Review of an antibody Fv against an actinomycete NUDIX hydrolase

The most distinctive residue of this site is a tryptophan, a broad aromatic surface on a strand of a NUDIX hydrolase from Actinomycetes. Close by lie an arginine, several acids and a run of histidines, so the site offers charge and polarity as well as grease. The binder is an antibody Fv, and its two chains are marked H: and L:. Numbering runs sequentially along each chain and does not follow an antibody scheme. All structures and outcomes below were computed; nothing was measured.

Target sequence: MLMIHKTDNDRWALPGGGHEPGESIGDTVVREVKEETGYDVEVETITGTYTNPHHVMAYDDGEVRQQFSIAFRARLVGGDKRTSSESDVVEWLTRAQIEALNLHPSMRLRLDHALQDTGRPFIG

Starting Fv, heavy then light chain: VH: EVQLVESGGGLIQPGGSLRLSCVVSGFDFKYNSVSWIRQAPGKGLEWVSVITTSGRTDYADSVKGRFTISRDSSQNTLYLQMNSLRAEDTAVYYCARNNPRENAWGQGTLVTVSS VL: DIQMTQSPSPLSASVGDRVTITCQASQDIDDYLNWYQQKPGKAPKLLIHDADYLQAGVPSRFSGSGSGTDFTFTISSLQPEDIATYYCQQSLRRRWTFGGGTKVEIK

In the starting model, H:Tyr31 packed on target Trp12, Leu93 and Leu101, while H:Ser54 hydrogen-bonded to target Asp88. The third heavy loop reached target Ala100, Asn102 and Arg108. On the light side, L:Asp50 formed a salt bridge with target Arg11, L:Tyr32 lay against Arg11 and His104, and L:Arg94 held the loop at Thr7 and Asp8. This Fv was the first incumbent, and each design below was compared with the incumbent of its moment.

The first design paired H:S54R in CDR-H2 with L:Y32P in CDR-L1. It was a far poorer predicted binder, and the incumbent stayed. H:Ser54 had hydrogen-bonded to and packed on target Asp88; the arginine packed on Val89 instead. L:Tyr32 had packed on target Arg11 and His104, and proline kept only a faint touch on Arg11. The loss of an aromatic ring there probably hurt, but the pair was not separated.

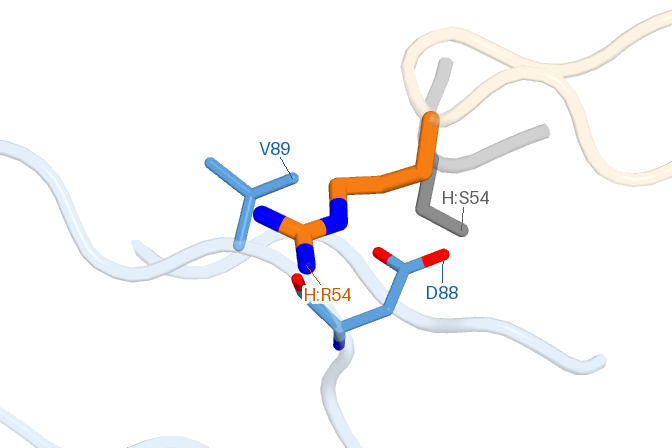
Close-up of H:S54R, with the old side chain in gray, the new one in orange and target residues Asp88 and Val89 in blue. These views use one predicted model apiece and draw its polar contacts as dashes; a bond that most other predictions lack is treated as absent in the text.

Next came H:N99Y in CDR-H3 with L:R94F in CDR-L3. The design came out behind in the prediction and was dropped. H:Tyr99 exchanged a hydrogen bond to the backbone of target Ala100 for one to the backbone of Glu99, and packed more widely. L:Phe94 packed on target His5, Asp8 and Asp10 but gave up hydrogen bonds to Thr7 and Asp8. One plausible reading is that added packing did not repay the lost polar contacts.

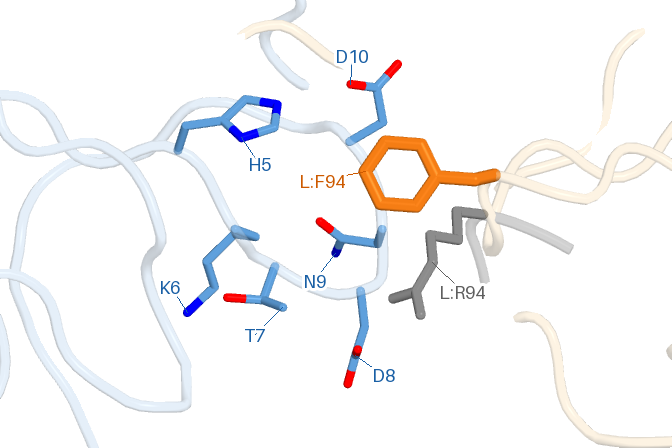
Close-up of L:R94F beside target residues His5, Lys6, Thr7, Asp8, Asn9 and Asp10.

A single change followed, L:L92F in CDR-L3. It was predicted to be beneficial and became the new incumbent. The contacts do not explain why: leucine and phenylalanine alike only grazed target Asp8 and Asn9. Elsewhere, H:Arg56 gained a salt bridge with target Asp88, but nothing showed that this caused the gain.

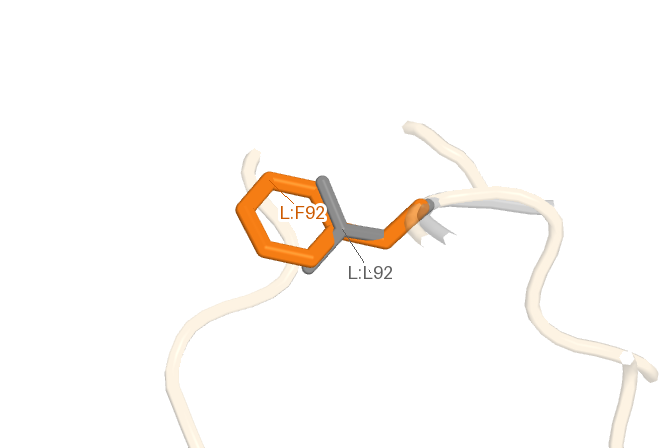
Close-up of L:L92F, where no target residue is close enough to be drawn.

With L:Phe92 in place, H:N32Y was tried in CDR-H1. This change was predicted to be deleterious, so asparagine was kept. H:Asn32 had scarcely met target Ala100, whereas tyrosine hydrogen-bonded to its backbone. In the same model H:Asn99 lost its own hydrogen bond to that backbone, and H:Arg56 lost its salt bridge with Asp88. The new bond probably replaced existing contacts rather than adding to them.

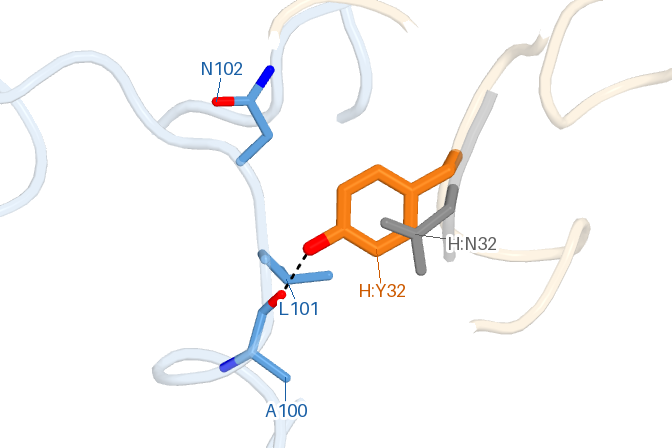
Close-up of H:N32Y beside target residues Ala100, Leu101 and Asn102.

The following design joined H:S54K in CDR-H2 to L:R94W in CDR-L3. It fell far behind the incumbent in the prediction and was not kept. H:Lys54 still packed on target Asp88, but its hydrogen bond moved to the backbone there. L:Trp94 packed on target His5, Thr7, Asn9 and Asp10, while both hydrogen bonds of L:Arg94 disappeared. The bulky ring may have disturbed this polar loop, though the lysine could equally have been at fault.

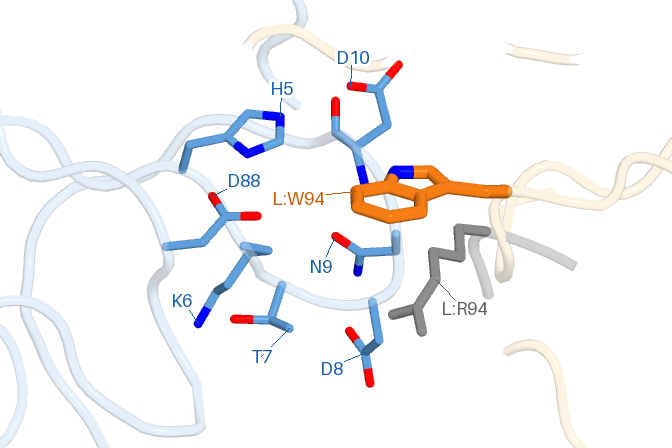
Close-up of L:R94W beside target residues His5, Lys6, Thr7, Asp8, Asn9, Asp10 and Asp88.

L:D30E, in CDR-L1, lengthened an acidic side chain without altering its charge. It was predicted to be neutral, and the incumbent was retained. L:Asp30 had hydrogen-bonded to and packed on target His55; glutamate kept the packing but not the hydrogen bond. That bond therefore seemed to add little to predicted binding.

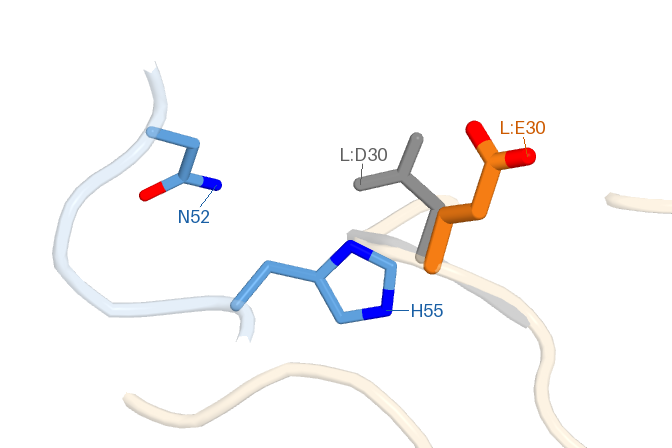
Close-up of L:D30E beside target residues Asn52 and His55.

L:Y32H in CDR-L1 and L:D50Y in CDR-L2 were then changed together. The result was a far poorer predicted binder, and neither was carried forward. L:His32 hydrogen-bonded to target Arg11 but lost the packing of tyrosine on Asn9 and His104. L:Tyr50 still packed on target His104 and Pro105, yet could not replace the salt bridge of L:Asp50 with Arg11. Losing that negative charge beside an arginine is a likely part of the cost.

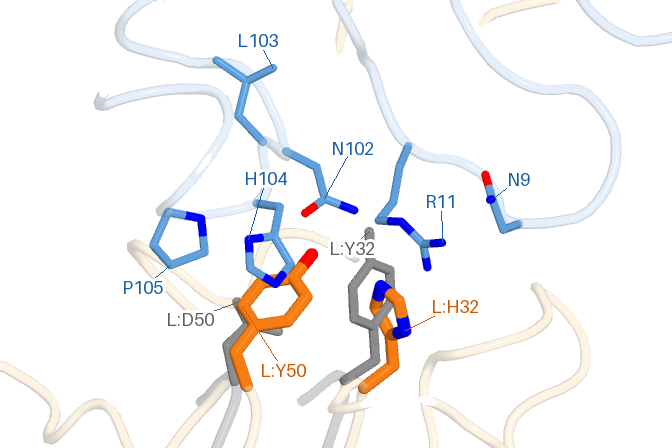
Close-up of L:D50Y and L:Y32H beside target residues Asn9, Arg11, Asn102, Leu103, His104 and Pro105.

L:Y32F removed only the hydroxyl from the same CDR-L1 tyrosine. Predicted binding was essentially unchanged, and the tyrosine stayed. Both rings packed on target Asn9, Arg11 and His104. It was apparently the aromatic ring, not the hydroxyl, that mattered here.

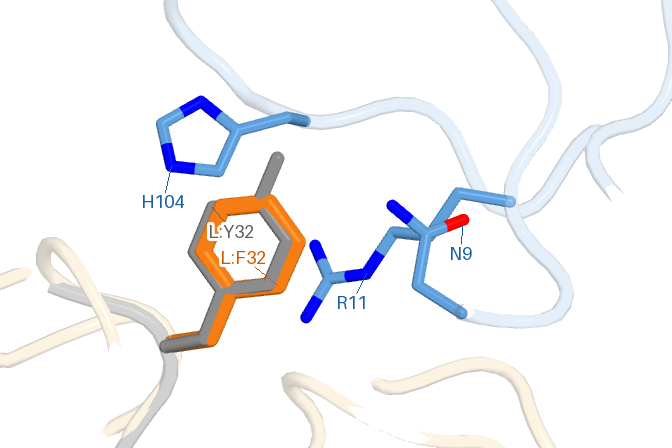
Close-up of L:Y32F beside target residues Asn9, Arg11 and His104.

Another pair combined H:Y31W in CDR-H1 with L:R94G in CDR-L3. The prediction put it level with the incumbent, which was left as it was. H:Trp31 kept the packing on target Trp12, Leu93 and Leu101 and added Glu91. L:Gly94 lost the side-chain hydrogen bond to Thr7 but retained the backbone pairing with Asp8. The larger ring may have offset a loss at 94, or both changes may have been harmless.

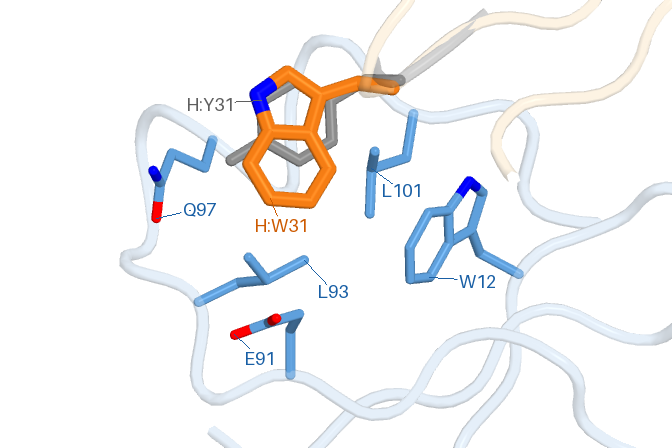
Close-up of H:Y31W beside target residues Trp12, Glu91, Leu93, Gln97 and Leu101.

Two heavy-chain side chains were cut back at once, H:R56A in CDR-H2 and H:N98A in CDR-H3. Together they were predicted to be neutral, and the incumbent stood. H:Arg56 lost its salt bridge with target Asp88, and H:Asn98 lost its hydrogen bond to Asp10 while its backbone still bonded to Asn102. Neither side-chain contact appeared essential, unless one change masked the other.

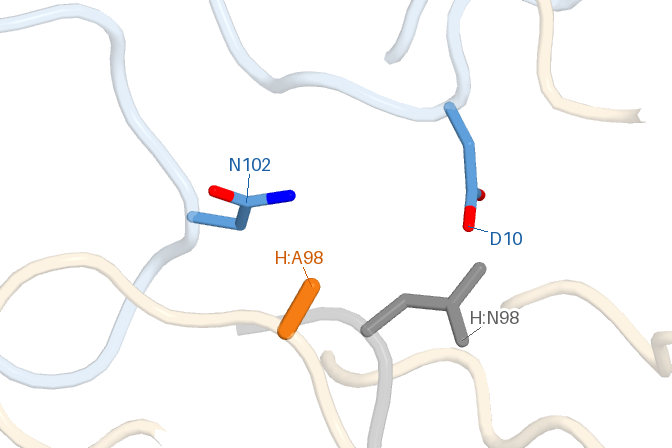
Close-up of H:N98A beside target residues Asp10 and Asn102.

H:N98E in CDR-H3 was next paired with L:D50S in CDR-L2. This design was predicted to be strongly deleterious and was rejected. H:Glu98 formed a salt bridge with target Arg11, while L:Ser50 lost the one made by L:Asp50, along with packing on His104. An acid on the heavy chain evidently did not make up for the overall change, although the two effects were not isolated.

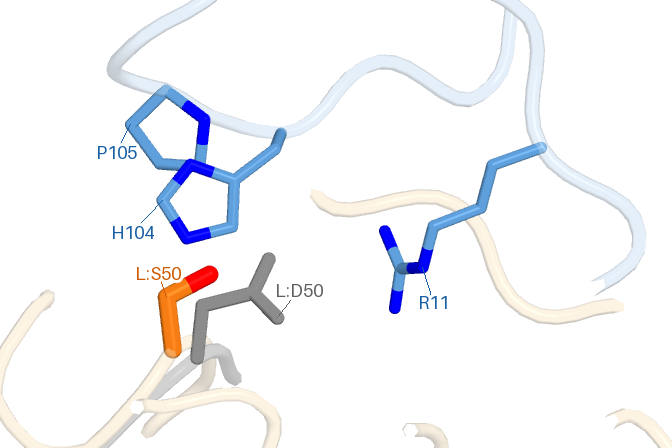
Close-up of L:D50S beside target residues Arg11, His104 and Pro105.

H:R56K tested a different positive side chain in CDR-H2. It neither gained nor lost in the prediction, so arginine remained. The salt bridge with target Asp88 gave way to slight contact with Thr7 and Asp88. With this change made alone, that salt bridge looked dispensable.

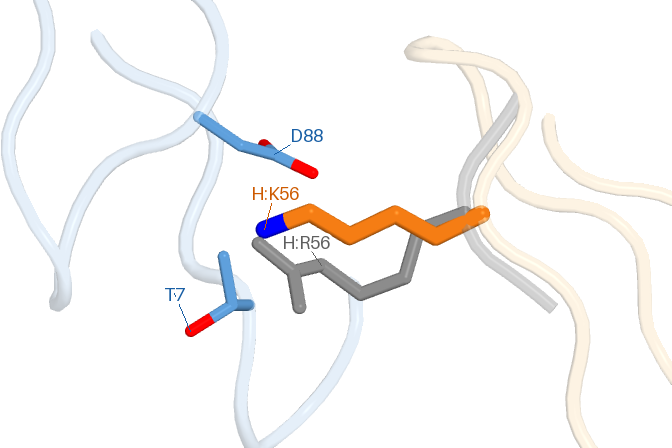
Close-up of H:R56K beside target residues Thr7 and Asp88.

L:D50S returned in CDR-L2, now with L:R94N in CDR-L3. The pair was a far poorer predicted binder, and the incumbent was unchanged. L:Asn94 kept hydrogen bonds at target Thr7 and Asp8 and added contacts with Asn9 and Asp10. L:Ser50 again lacked the salt bridge with Arg11. Since position 94 remained well engaged, the missing charge at 50 is the likelier cause, but this is an inference.

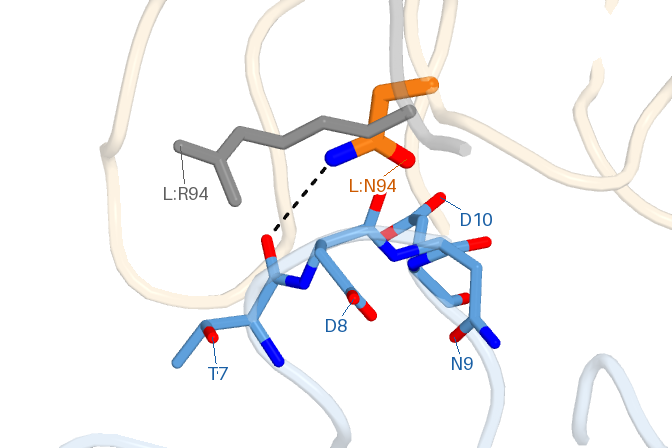
Close-up of L:R94N beside target residues Thr7, Asp8, Asn9 and Asp10.

H:T53V in CDR-H2 was joined by H:E102R in CDR-H3. The design came out ahead in the prediction, and both changes entered the new incumbent. H:Thr53 had made only light contact with target His5, Trp12 and Val89; valine packed on His5. H:Glu102 had no lasting target contact, whereas arginine packed on Ala100. The added packing may have helped, but the credit cannot be divided.

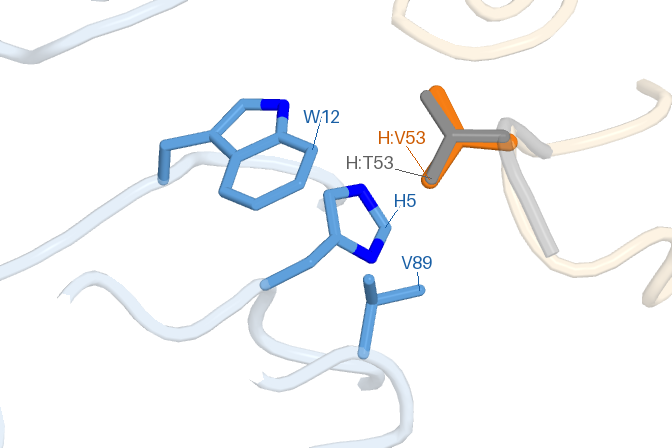
Close-up of H:T53V beside target residues His5, Trp12 and Val89.

On this background, H:R101K in CDR-H3 was combined with L:D50P in CDR-L2. Predicted binding was far worse, and the incumbent was kept. H:Lys101 preserved the salt bridge with target Glu99 and the packing on Arg108, despite the like charge there. L:Pro50 packed on target His104 and Pro105 but lost the salt bridge with Arg11. The contacts point towards position 50, without proving it.

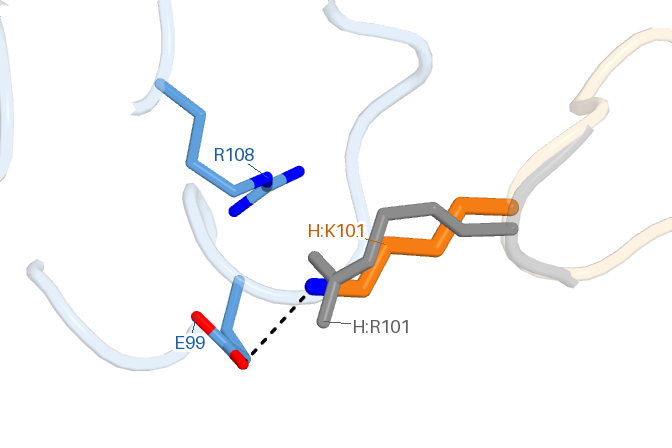
Close-up of H:R101K beside target residues Glu99 and Arg108.

H:Y31W came back in CDR-H1, this time with H:N98T in CDR-H3. The pair was a better predicted binder and became the incumbent. H:Trp31 packed on the same target residues as tyrosine, Trp12, Leu93 and Leu101. H:Thr98 gave up hydrogen bonds to Asp10 and Asn102 for slight contact. A larger aromatic surface against Trp12 may have contributed, but the gain belongs to the pair.

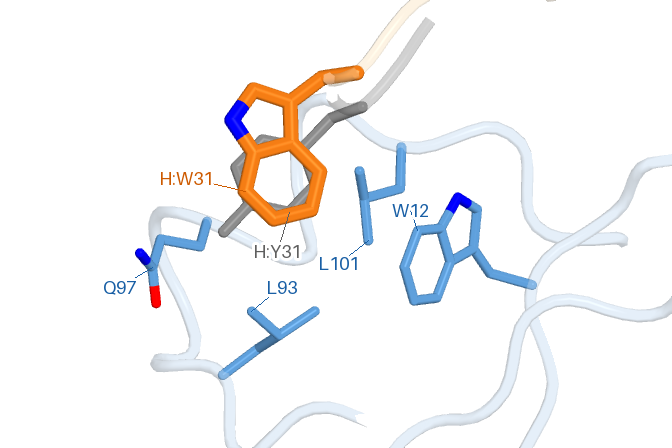
Close-up of H:Y31W beside target residues Trp12, Leu93, Gln97 and Leu101.

H:N99F in CDR-H3 and L:D50W in CDR-L2 were then introduced together. They were predicted to be strongly deleterious, and the incumbent was not altered. H:Phe99 still packed on target Asn102 but lost the hydrogen bond to the backbone of Ala100. L:Trp50 packed on Leu103, His104 and Pro105 without the salt bridge to Arg11, and H:Arg101 lost its salt bridge with Glu99. Extra aromatic surface probably could not replace these polar contacts.

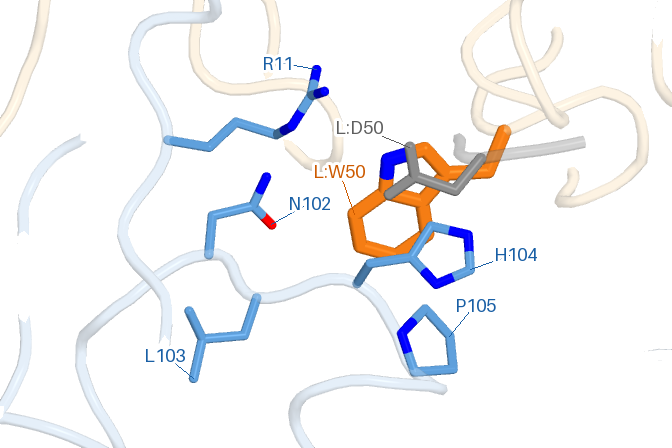
Close-up of L:D50W beside target residues Arg11, Asn102, Leu103, His104 and Pro105.

The best design overall was therefore the one carrying H:Y31W, H:T53V, H:N98T, H:E102R and L:L92F, a far better predicted binder than the starting Fv.

Final Fv, heavy then light chain: VH: EVQLVESGGGLIQPGGSLRLSCVVSGFDFKWNSVSWIRQAPGKGLEWVSVITVSGRTDYADSVKGRFTISRDSSQNTLYLQMNSLRAEDTAVYYCARTNPRRNAWGQGTLVTVSS VL: DIQMTQSPSPLSASVGDRVTITCQASQDIDDYLNWYQQKPGKAPKLLIHDADYLQAGVPSRFSGSGSGTDFTFTISSLQPEDIATYYCQQSFRRRWTFGGGTKVEIK

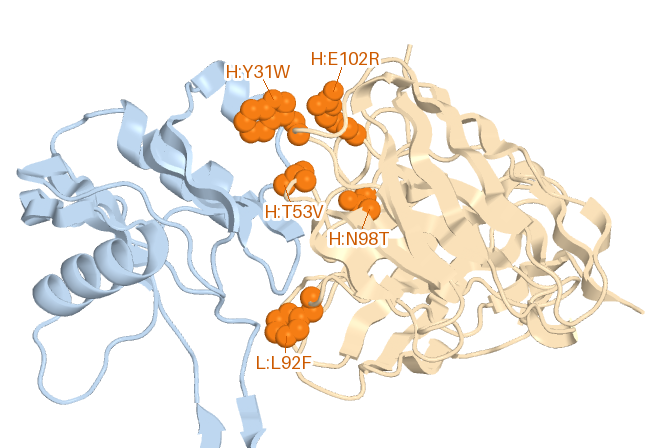
The whole final complex, with the target in pale blue, the binder in pale orange and the side chains that differ from the start shown as orange spheres.

What the predictions favored was an acid at L:50 facing target Arg11. Tyrosine, serine, proline and tryptophan there all accompanied large predicted losses, though always beside another change. At L:32 they favored an aromatic ring against Arg11 and His104: phenylalanine matched tyrosine, while proline and histidine appeared only in poor pairs. A broad aromatic at H:31 suited Trp12, Leu93 and Leu101, with tryptophan neutral in one pair and beneficial in another.

Small polar residues were the safer choice at H:54, near Asp88, and at H:99, near Ala100, since larger replacements appeared only in losing pairs. H:Asn32 was better left alone than enlarged to tyrosine. Valine at H:53 and arginine at H:102 were favored together, and L:Phe92 was favored by itself, for reasons the contacts do not show.

Other positions looked more forgiving. H:56 tolerated lysine, and alanine in a neutral pair; H:98 accepted alanine or threonine in company; L:30 accepted glutamate. At L:94, glycine was tolerated beside H:Y31W, whereas phenylalanine and tryptophan lost the backbone pairing with Asp8 in designs that fell behind. The predictions thus advise against trading the charge at L:50 for bulk, and against crowding the polar loop at Thr7 and Asp8 with large rings.